Substitutions in a minibinder against an MXAN-0049 immunity domain protein

The target was an immunity MXAN-0049 protein domain-containing protein from Cystobacterineae, possibly represented here by a single domain. Its binding site was built largely from loops, with aromatic and aliphatic side chains set among basic ones. The binder was a helical protein of 67 residues. All structures and binding outcomes described here came from computational prediction, and none was measured.

Target sequence: MHRYFALEDDMRIEGRWHLRHPLDEQGQKINPWRFTKSQWLEPQGTIRFPVKPDGLTLDFTVDAFGTPVAHGRMVQLFERLGIREVQFLPARIEGHMGPFFILNTLRTIRCIDDTRCEEVQYWQPEDGQPEKVGRYRVVAGMRIDPLKVGDARIFRTWGFSLGLIISEDLKQAMEAEGLTGTRFVEV

Starting binder sequence: MTLQEIMDNAKSEEELFEKAIEWFEASNTKEIAAGAKLLLNYLEALESETAYELIEEVHDIKIKSYQ

This is the structural model for those sequences.
């Protein structure tokens, strides 16, 4: 049986850094939700992350907007494992040695198992977001149906694009590499 | 009033921000961590460009709740 985990950043690390809104080369805030759509992106230029508070450099971090950022060590591991489902977009984290990359996942899978989640809420017409009706407004205690996943090792969840899921064997490889900053929650 | 009720009933992002901050100020540390996660997930699912500053403020509240 295949097991799967939500990949999150570890908020409990003392003195860790935190990444702020990503900026373009001109210092303007960019729309960060382009990195949750599972679409290949043309070159974005150098995307820069301010750090506040500054602190311990981590191999994996998620910013306030759900943007996953990885040090080159993690990218090299993904390449050695033959992961094809992620586009690596060059990024710079102010004051820290890189290289760093935004992880733009390229697969979205409809696999959330509504009845097994602790709570789900759907966008309703009354919420004033008609284009979102049929998608999730809240998913708490996420669970997925592994039978829907196929061979994917890293993917977003359809209808709740904040969900970033990895397979158990990818999780184990990341742990064996000693990557810092990751938290894994079984789904 | 719960944070969920504030999210359901706010007439604007400004009202949401004001009432959510009041809720956080009245909440204990455990409630703050859970509430910040809930509100951030909602705001990120909303994908509103006018909510960027609110998202960062709630994220700061979340960071502080782990300290």
């Amino acid at each position: 049986m295949h097991r799967y985990f939500a990949l999150e950043d570890d908020m409990r690390i003392e003195g860790r850094w935190h990444l702020r809104h990503p900026l373009d080369e001109q210092g303007q805030k960019i729309n960060p939700w382009r990195f949750t759509k599972s679409q290949w992106l043309e070159p974005q230029g150098t995307i820069r992350f301010p750090v506040k508070p500054d602190g311990l450099t981590l191999d994996f971090t998620v910013d306030a907007f759900g943007t996953p950022v990885a040090h080159g060590r993690m990218v090299q591991l993904f390449e050695r494992l033959g992961i094809r489902e992620v586009q690596f977009l060059p990024a710079r984290i102010e004051g820290h040695m890189g290289p760093f990359f935004i992880l733009n996942t390229l697969r979205t899978i409809r696999c959330i198992d509504d009845t097994r989640c602790e709570e789900v809420q759907y966008w309703q017409p009354e919420d004033g977001q008609p284009e979102k009706v049929g998608r999730y407004r809240v998913v708490a205690g996420m669970r997925i149906d592994p039978l829907k996943v196929g061979d994917a090792r890293i993917f977003r969840t359809w209808g709740f694009s904040l969900g970033l899921i990895i397979s158990e064997d990818l999780k184990q490889a990341m742990e064996a590499e000693g990557l810092t900053g990751t938290r894994f929650v079984e789904v | 009033m719960t944070l969920q009720e504030i999210m359901d009933n706010a007439k604007s992002e400004e009202e949401l921000f004001e009432k959510a901050i009041e809720w956080f100020e009245a909440s204990n540390t455990k409630e703050i961590a859970a509430g910040a996660k809930l509100l951030l997930n909602y705001l990120e699912a909303l994908e509103s460009e006018t909510a960027y500053e609110l998202i960062e403020e709630v994220h700061d509240i979340k960071i502080k709740s782990y300290q």

The first design combined His59Tyr and Lys62Tyr in the binder's fourth helix, where the histidine lay against target Ala64 and the lysine against target Met11. The pair was predicted to be beneficial and was carried forward. Tyr62 stayed on Met11, while Tyr59 kept Ala64, reached target His18 and Arg20, and hydrogen-bonded to His18. The longer reach of Tyr59 may have outweighed a few contacts lost elsewhere, but neither substitution was tested alone.

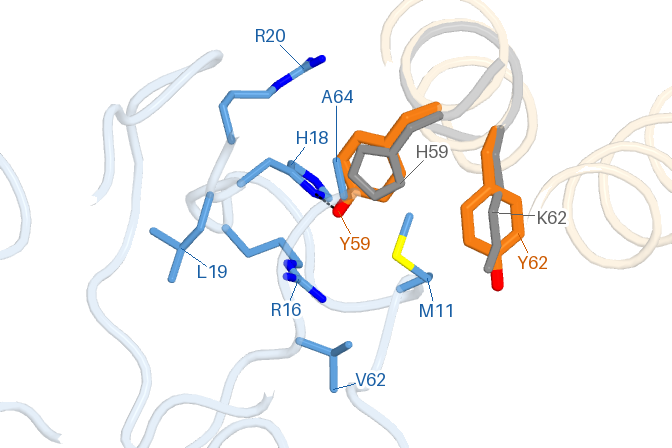
His59Tyr and Lys62Tyr near target Met11, His18, Arg20 and Ala64, with old side chains gray, new ones orange and target residues blue. The close-ups each come from a single predicted structure, whose polar contacts are dashed; some don't hold up in repeat predictions, and the text doesn't count them.

Glu44Val changed a third-helix residue that rested on target Phe65 and Leu162. It was predicted to be neutral and was not kept. Valine preserved that packing and added target Trp33, suggesting that the glutamate's charge mattered little here.

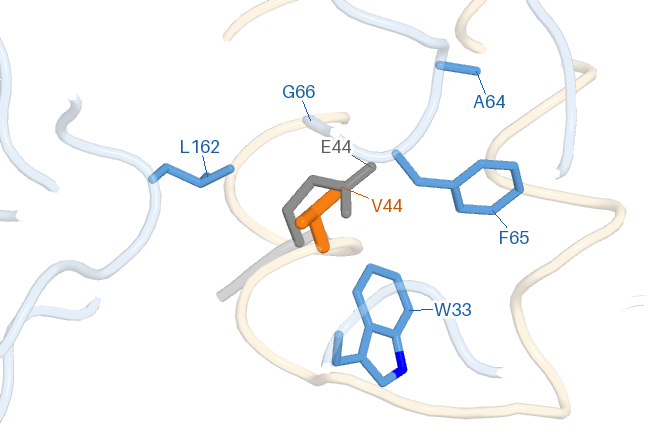
Glu44Val with target Trp33, Phe65 and Leu162.

Tyr52Met replaced a fourth-helix ring nestled among target His21, Pro32, Trp33 and Phe65. Computed binding stayed about level, so tyrosine remained. Methionine reached the same partners, and its flexible, nonpolar chain apparently served as well as a ring.

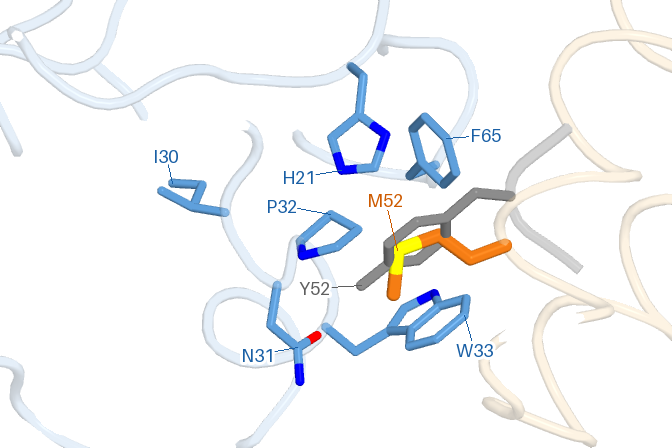
Tyr52Met among target His21, Pro32, Trp33 and Phe65.

Next came Leu38Gln with Ile55Lys. In the third helix, Leu38 grazed target Val138; in the fourth, Ile55 sat against target Trp33 and Phe65. The calculation strongly disfavored this design. Gln38 had no persistent partner, and Lys55 retained Phe65 but lost Trp33. A charge beside those rings could be costly, as could a polar replacement for a leucine that may support the binder's fold.

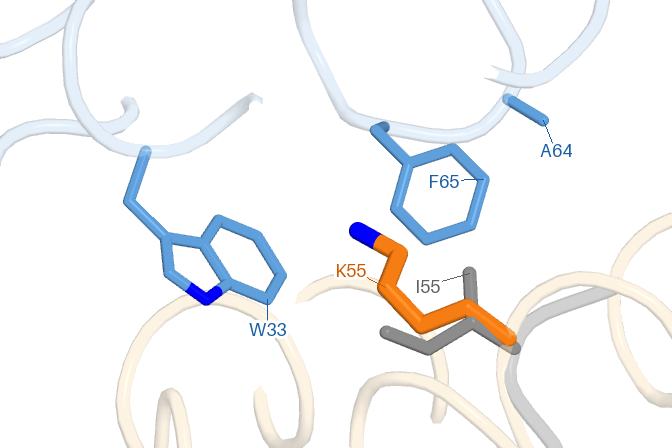
Ile55Lys beside target Trp33, Ala64 and Phe65.

Gln4Arg was paired with Tyr42Phe. Gln4, in the first helix, hydrogen-bonded to target Gln121, and Tyr42, in the third, leaned on target Trp123 and Arg137. The calculation showed no clear preference, and neither was retained. Arg4 traded the hydrogen bond for a salt bridge to target Glu119 and packing against Gln121 and Val138. Phe42 kept the tyrosine's partners, so the hydroxyl seemed dispensable.

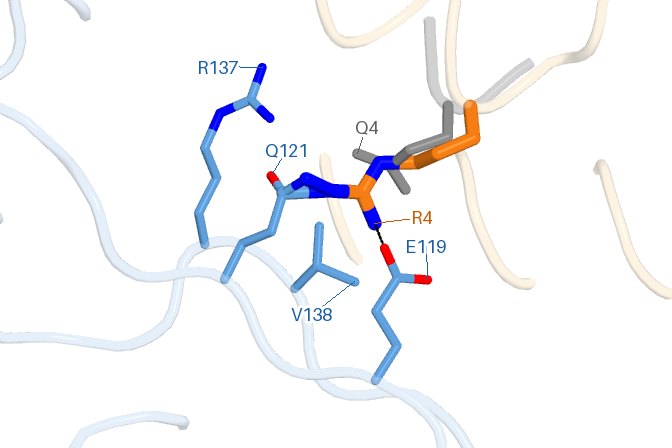
Gln4Arg near target Glu119, Gln121, Arg137 and Val138.

Asp60Gly removed the fourth-helix aspartate that formed a salt bridge with target Arg20. The predicted effect was neutral, and the aspartate stayed. Glycine only brushed Arg20, but binder Glu56, also paired with that arginine, gained hydrogen bonds involving target Arg20 and His21, perhaps compensating.

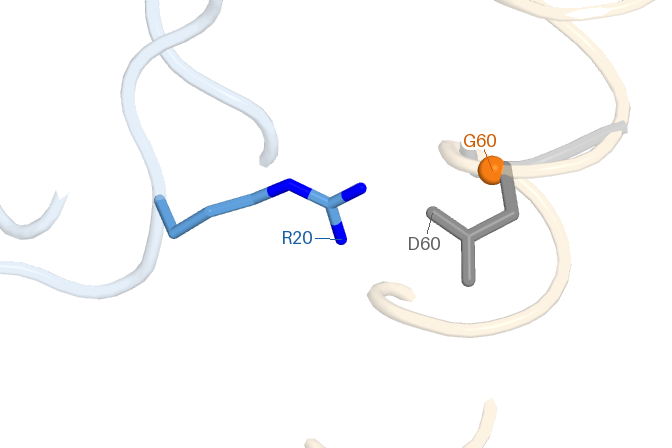
Asp60Gly next to target Arg20.

Ser48Ile and Glu56Lys were then made together. Ser48, in the loop before the fourth helix, had only slight contact with target Trp33. Glu56 lay against target Phe65 and Arg20, forming a salt bridge with the latter. Computed binding went down sharply. The binder could not be placed reliably, so no new contacts could be assigned. Repulsion between Lys56 and Arg20 was plausible, although Ile48 may have contributed.

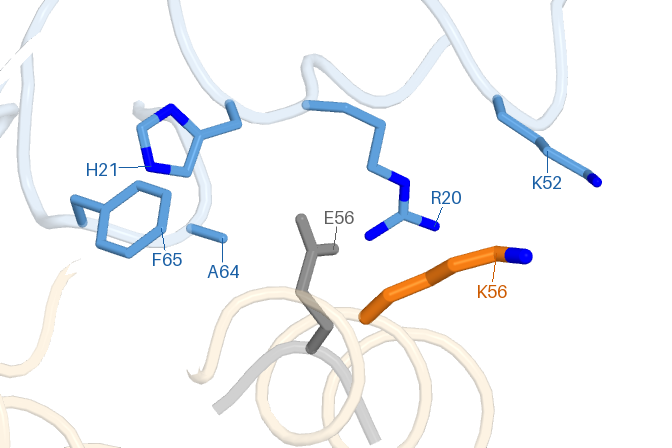
Glu56Lys with target Arg20, His21 and Phe65.

Another design joined Met7Gln to Asp60Ser. The backbone of Met7, in the first helix, hydrogen-bonded to target Arg137, while Asp60 made its salt bridge to target Arg20. This was inferior by the score to the best design so far. Gln7 made no lasting target contact, and Ser60 hydrogen-bonded to Arg20. Since glycine had been tolerated at position 60, suspicion fell on Met7Gln, though it was never isolated.

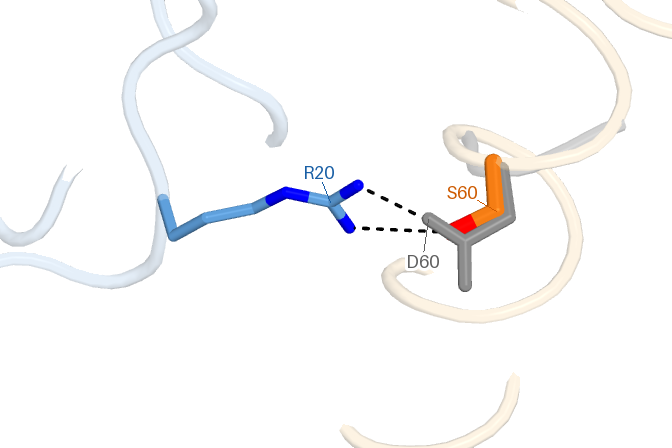
Asp60Ser next to target Arg20.

Glu49Phe altered a binder loop residue that hydrogen-bonded to target Asn31. Computed binding was essentially unchanged, and the substitution was dropped. The ring settled against target Asn31 and Pro32, while the binder's third helix and loop gained some contacts and lost others, apparently an even exchange.

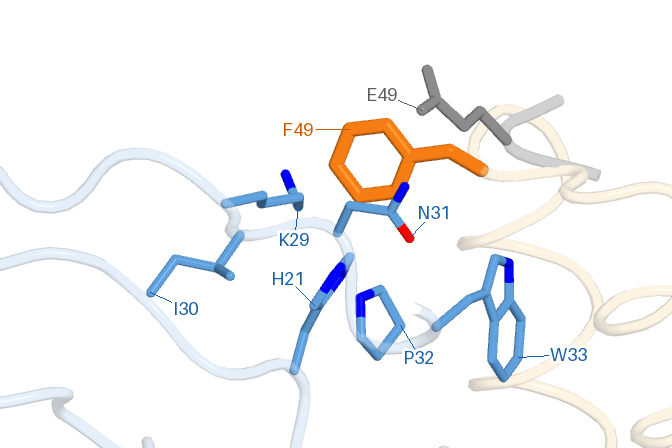
Glu49Phe near target Asn31, Pro32 and Trp33.

Tyr62Trp enlarged the binder ring lying on target Met11. It was neither favored nor disfavored by the calculation, so Tyr62 stayed. Tryptophan also touched only Met11, and its extra surface seemed to find no use.

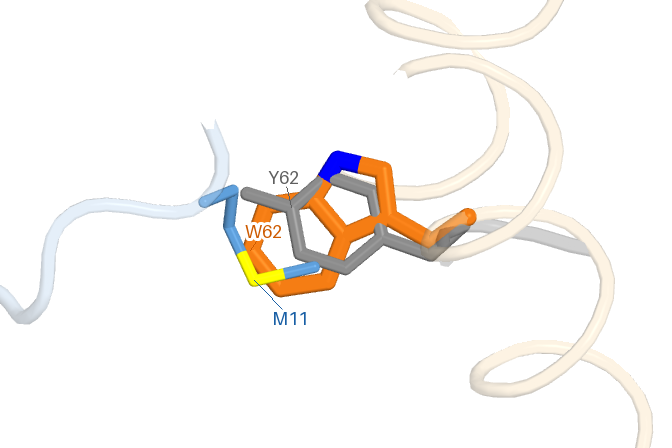
Tyr62Trp beside target Met11.

Tyr52Trp returned to the binder residue cradled by target His21, Pro32, Trp33 and Phe65. This was predicted to be neutral and was not adopted. The indole kept those partners and extended to target Lys29, Ile30 and Asn31. The contacts did not explain why the broader coverage brought no gain.

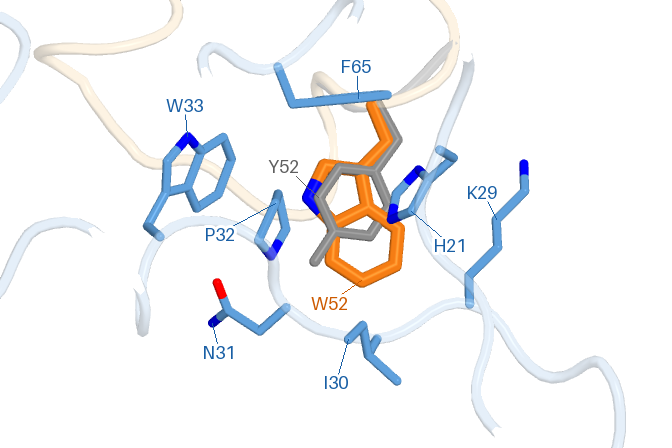
Tyr52Trp with target His21, Lys29 through Trp33, and Phe65.

Glu47Asn was combined with Glu56Lys. Glu47, in the binder loop, touched target Trp33 and formed a salt bridge with target Lys37; Glu56 engaged target Arg20 and Phe65. The result was far inferior by the score. Both salt bridges disappeared, leaving Asn47 in glancing contact with target Asn31 and Trp33, and Lys56 just skimming Arg20. Both designs containing Lys56 thus fared badly, consistent with charge repulsion, though each carried another substitution.

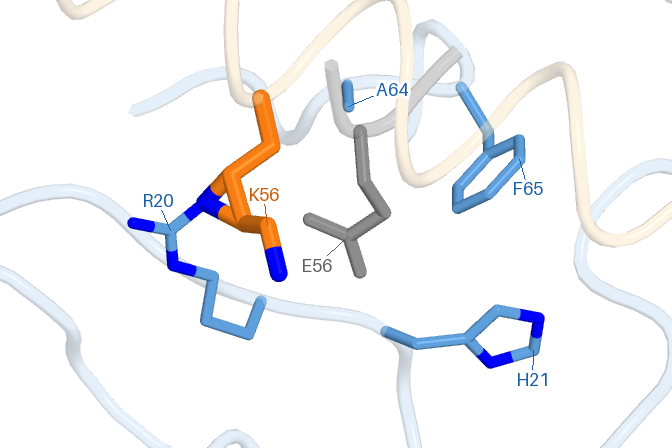
Glu56Lys near target Arg20, Ala64 and Phe65.

Tyr59Trp and Ile63Asn changed neighbors on the fourth helix. Tyr59 hydrogen-bonded to target His18 and lay against His18, Arg20 and Ala64, while Ile63 also rested on His18. The pair was predicted to be strongly deleterious. Trp59 kept Ala64 but left His18 and Arg20 for target Met11 and Asp63. Asn63 touched Met11 and hydrogen-bonded to His18, and binder Glu56 lost its packing against Arg20. The indole may have fitted the tyrosine's niche poorly, or the isoleucine's nonpolar surface may have been missed.

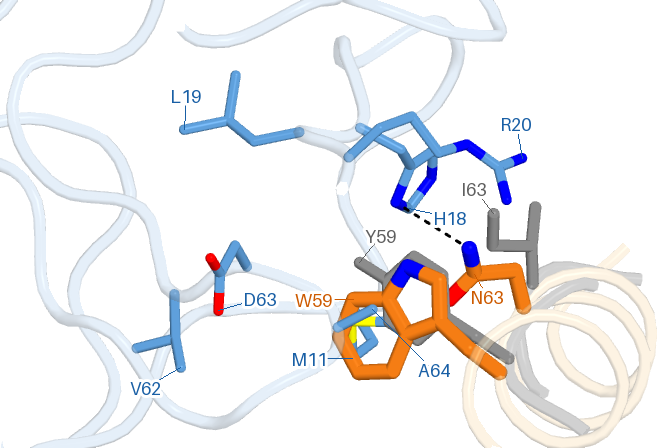
Tyr59Trp and Ile63Asn with target Met11, His18, Arg20, Asp63 and Ala64.

Glu25Arg reversed a charge in the binder's second helix, at a position with no persistent target contact. Computed binding went up, and this became the best design so far. Arg25 made no stable contact either. Elsewhere, binder Leu40 came to rest on target Trp33, Phe65 and Leu162, while binder Glu47 and Tyr52 lost Trp33. Any benefit was presumably indirect, and the contacts did not establish its cause.

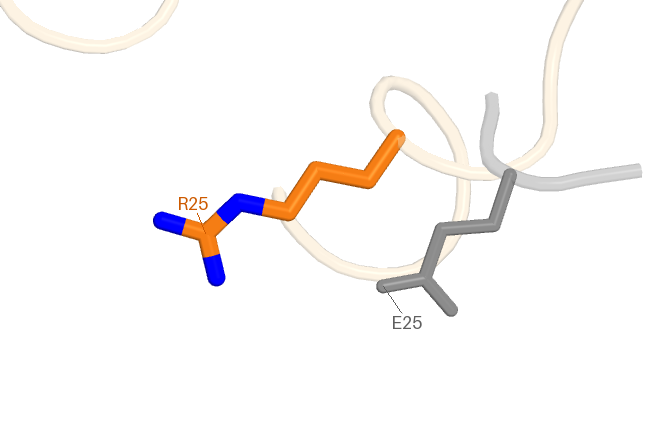
Glu25Arg, with no target residue near enough to be drawn.

On that background, Tyr52Asn shortened the binder side chain touching target His21, Pro32 and Phe65. It was heavily disfavored by the calculation. Asparagine hydrogen-bonded to His21 and kept Phe65 but lost Pro32, and binder Leu40 gave up its new packing. Given the earlier tolerance of methionine and tryptophan, this position probably needed nonpolar bulk.

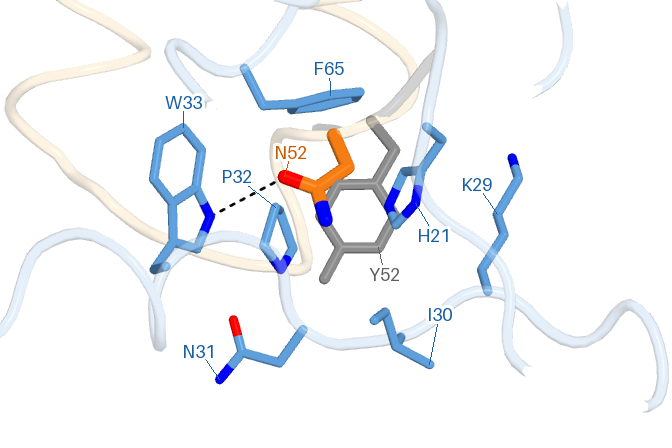
Tyr52Asn among target His21, Pro32, Trp33 and Phe65.

The best design overall carried Glu25Arg, His59Tyr and Lys62Tyr. It was far superior to the start by the score, and its interface was predicted with confidence.

Final binder sequence: MTLQEIMDNAKSEEELFEKAIEWFRASNTKEIAAGAKLLLNYLEALESETAYELIEEVYDIYIKSYQ

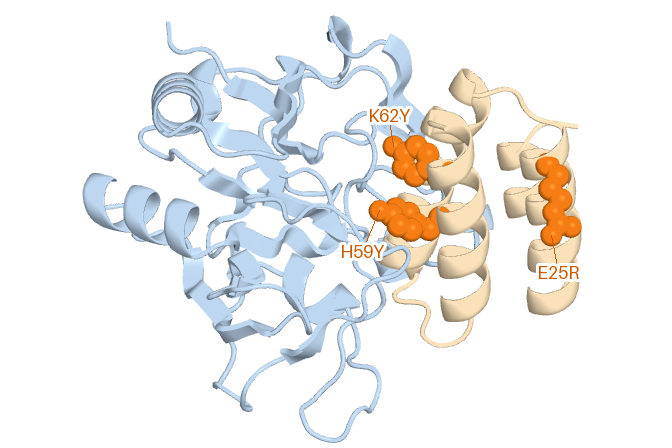
The final complex, with the target pale blue, the binder pale orange and side chains differing from the start as orange spheres.

The predictions favored a binder that covered the target's Pro32, Trp33, Phe65 and Leu162 with nonpolar surface, supplied by binder Leu40, Ile55 and a large side chain at position 52. They favored keeping an aromatic ring at binder position 42 against target Trp123, Tyr59 and Ile63 against target His18, and tyrosine or tryptophan at position 62 against target Met11. Acidic binder residues Glu56 and Glu47 appeared to suit target Arg20 and Lys37, whereas Asp60 was expendable. Arg25 was favored despite lying away from the interface.

The clearest thing to avoid, by the calculation, was a small polar residue such as asparagine at binder position 52. Paired substitutions argued less directly against lysine at 55 or 56, tryptophan at 59, and polar replacements for Met7, Leu38 or Ile63. Extra bulk alone, at positions 49, 52 or 62, brought no predicted gain.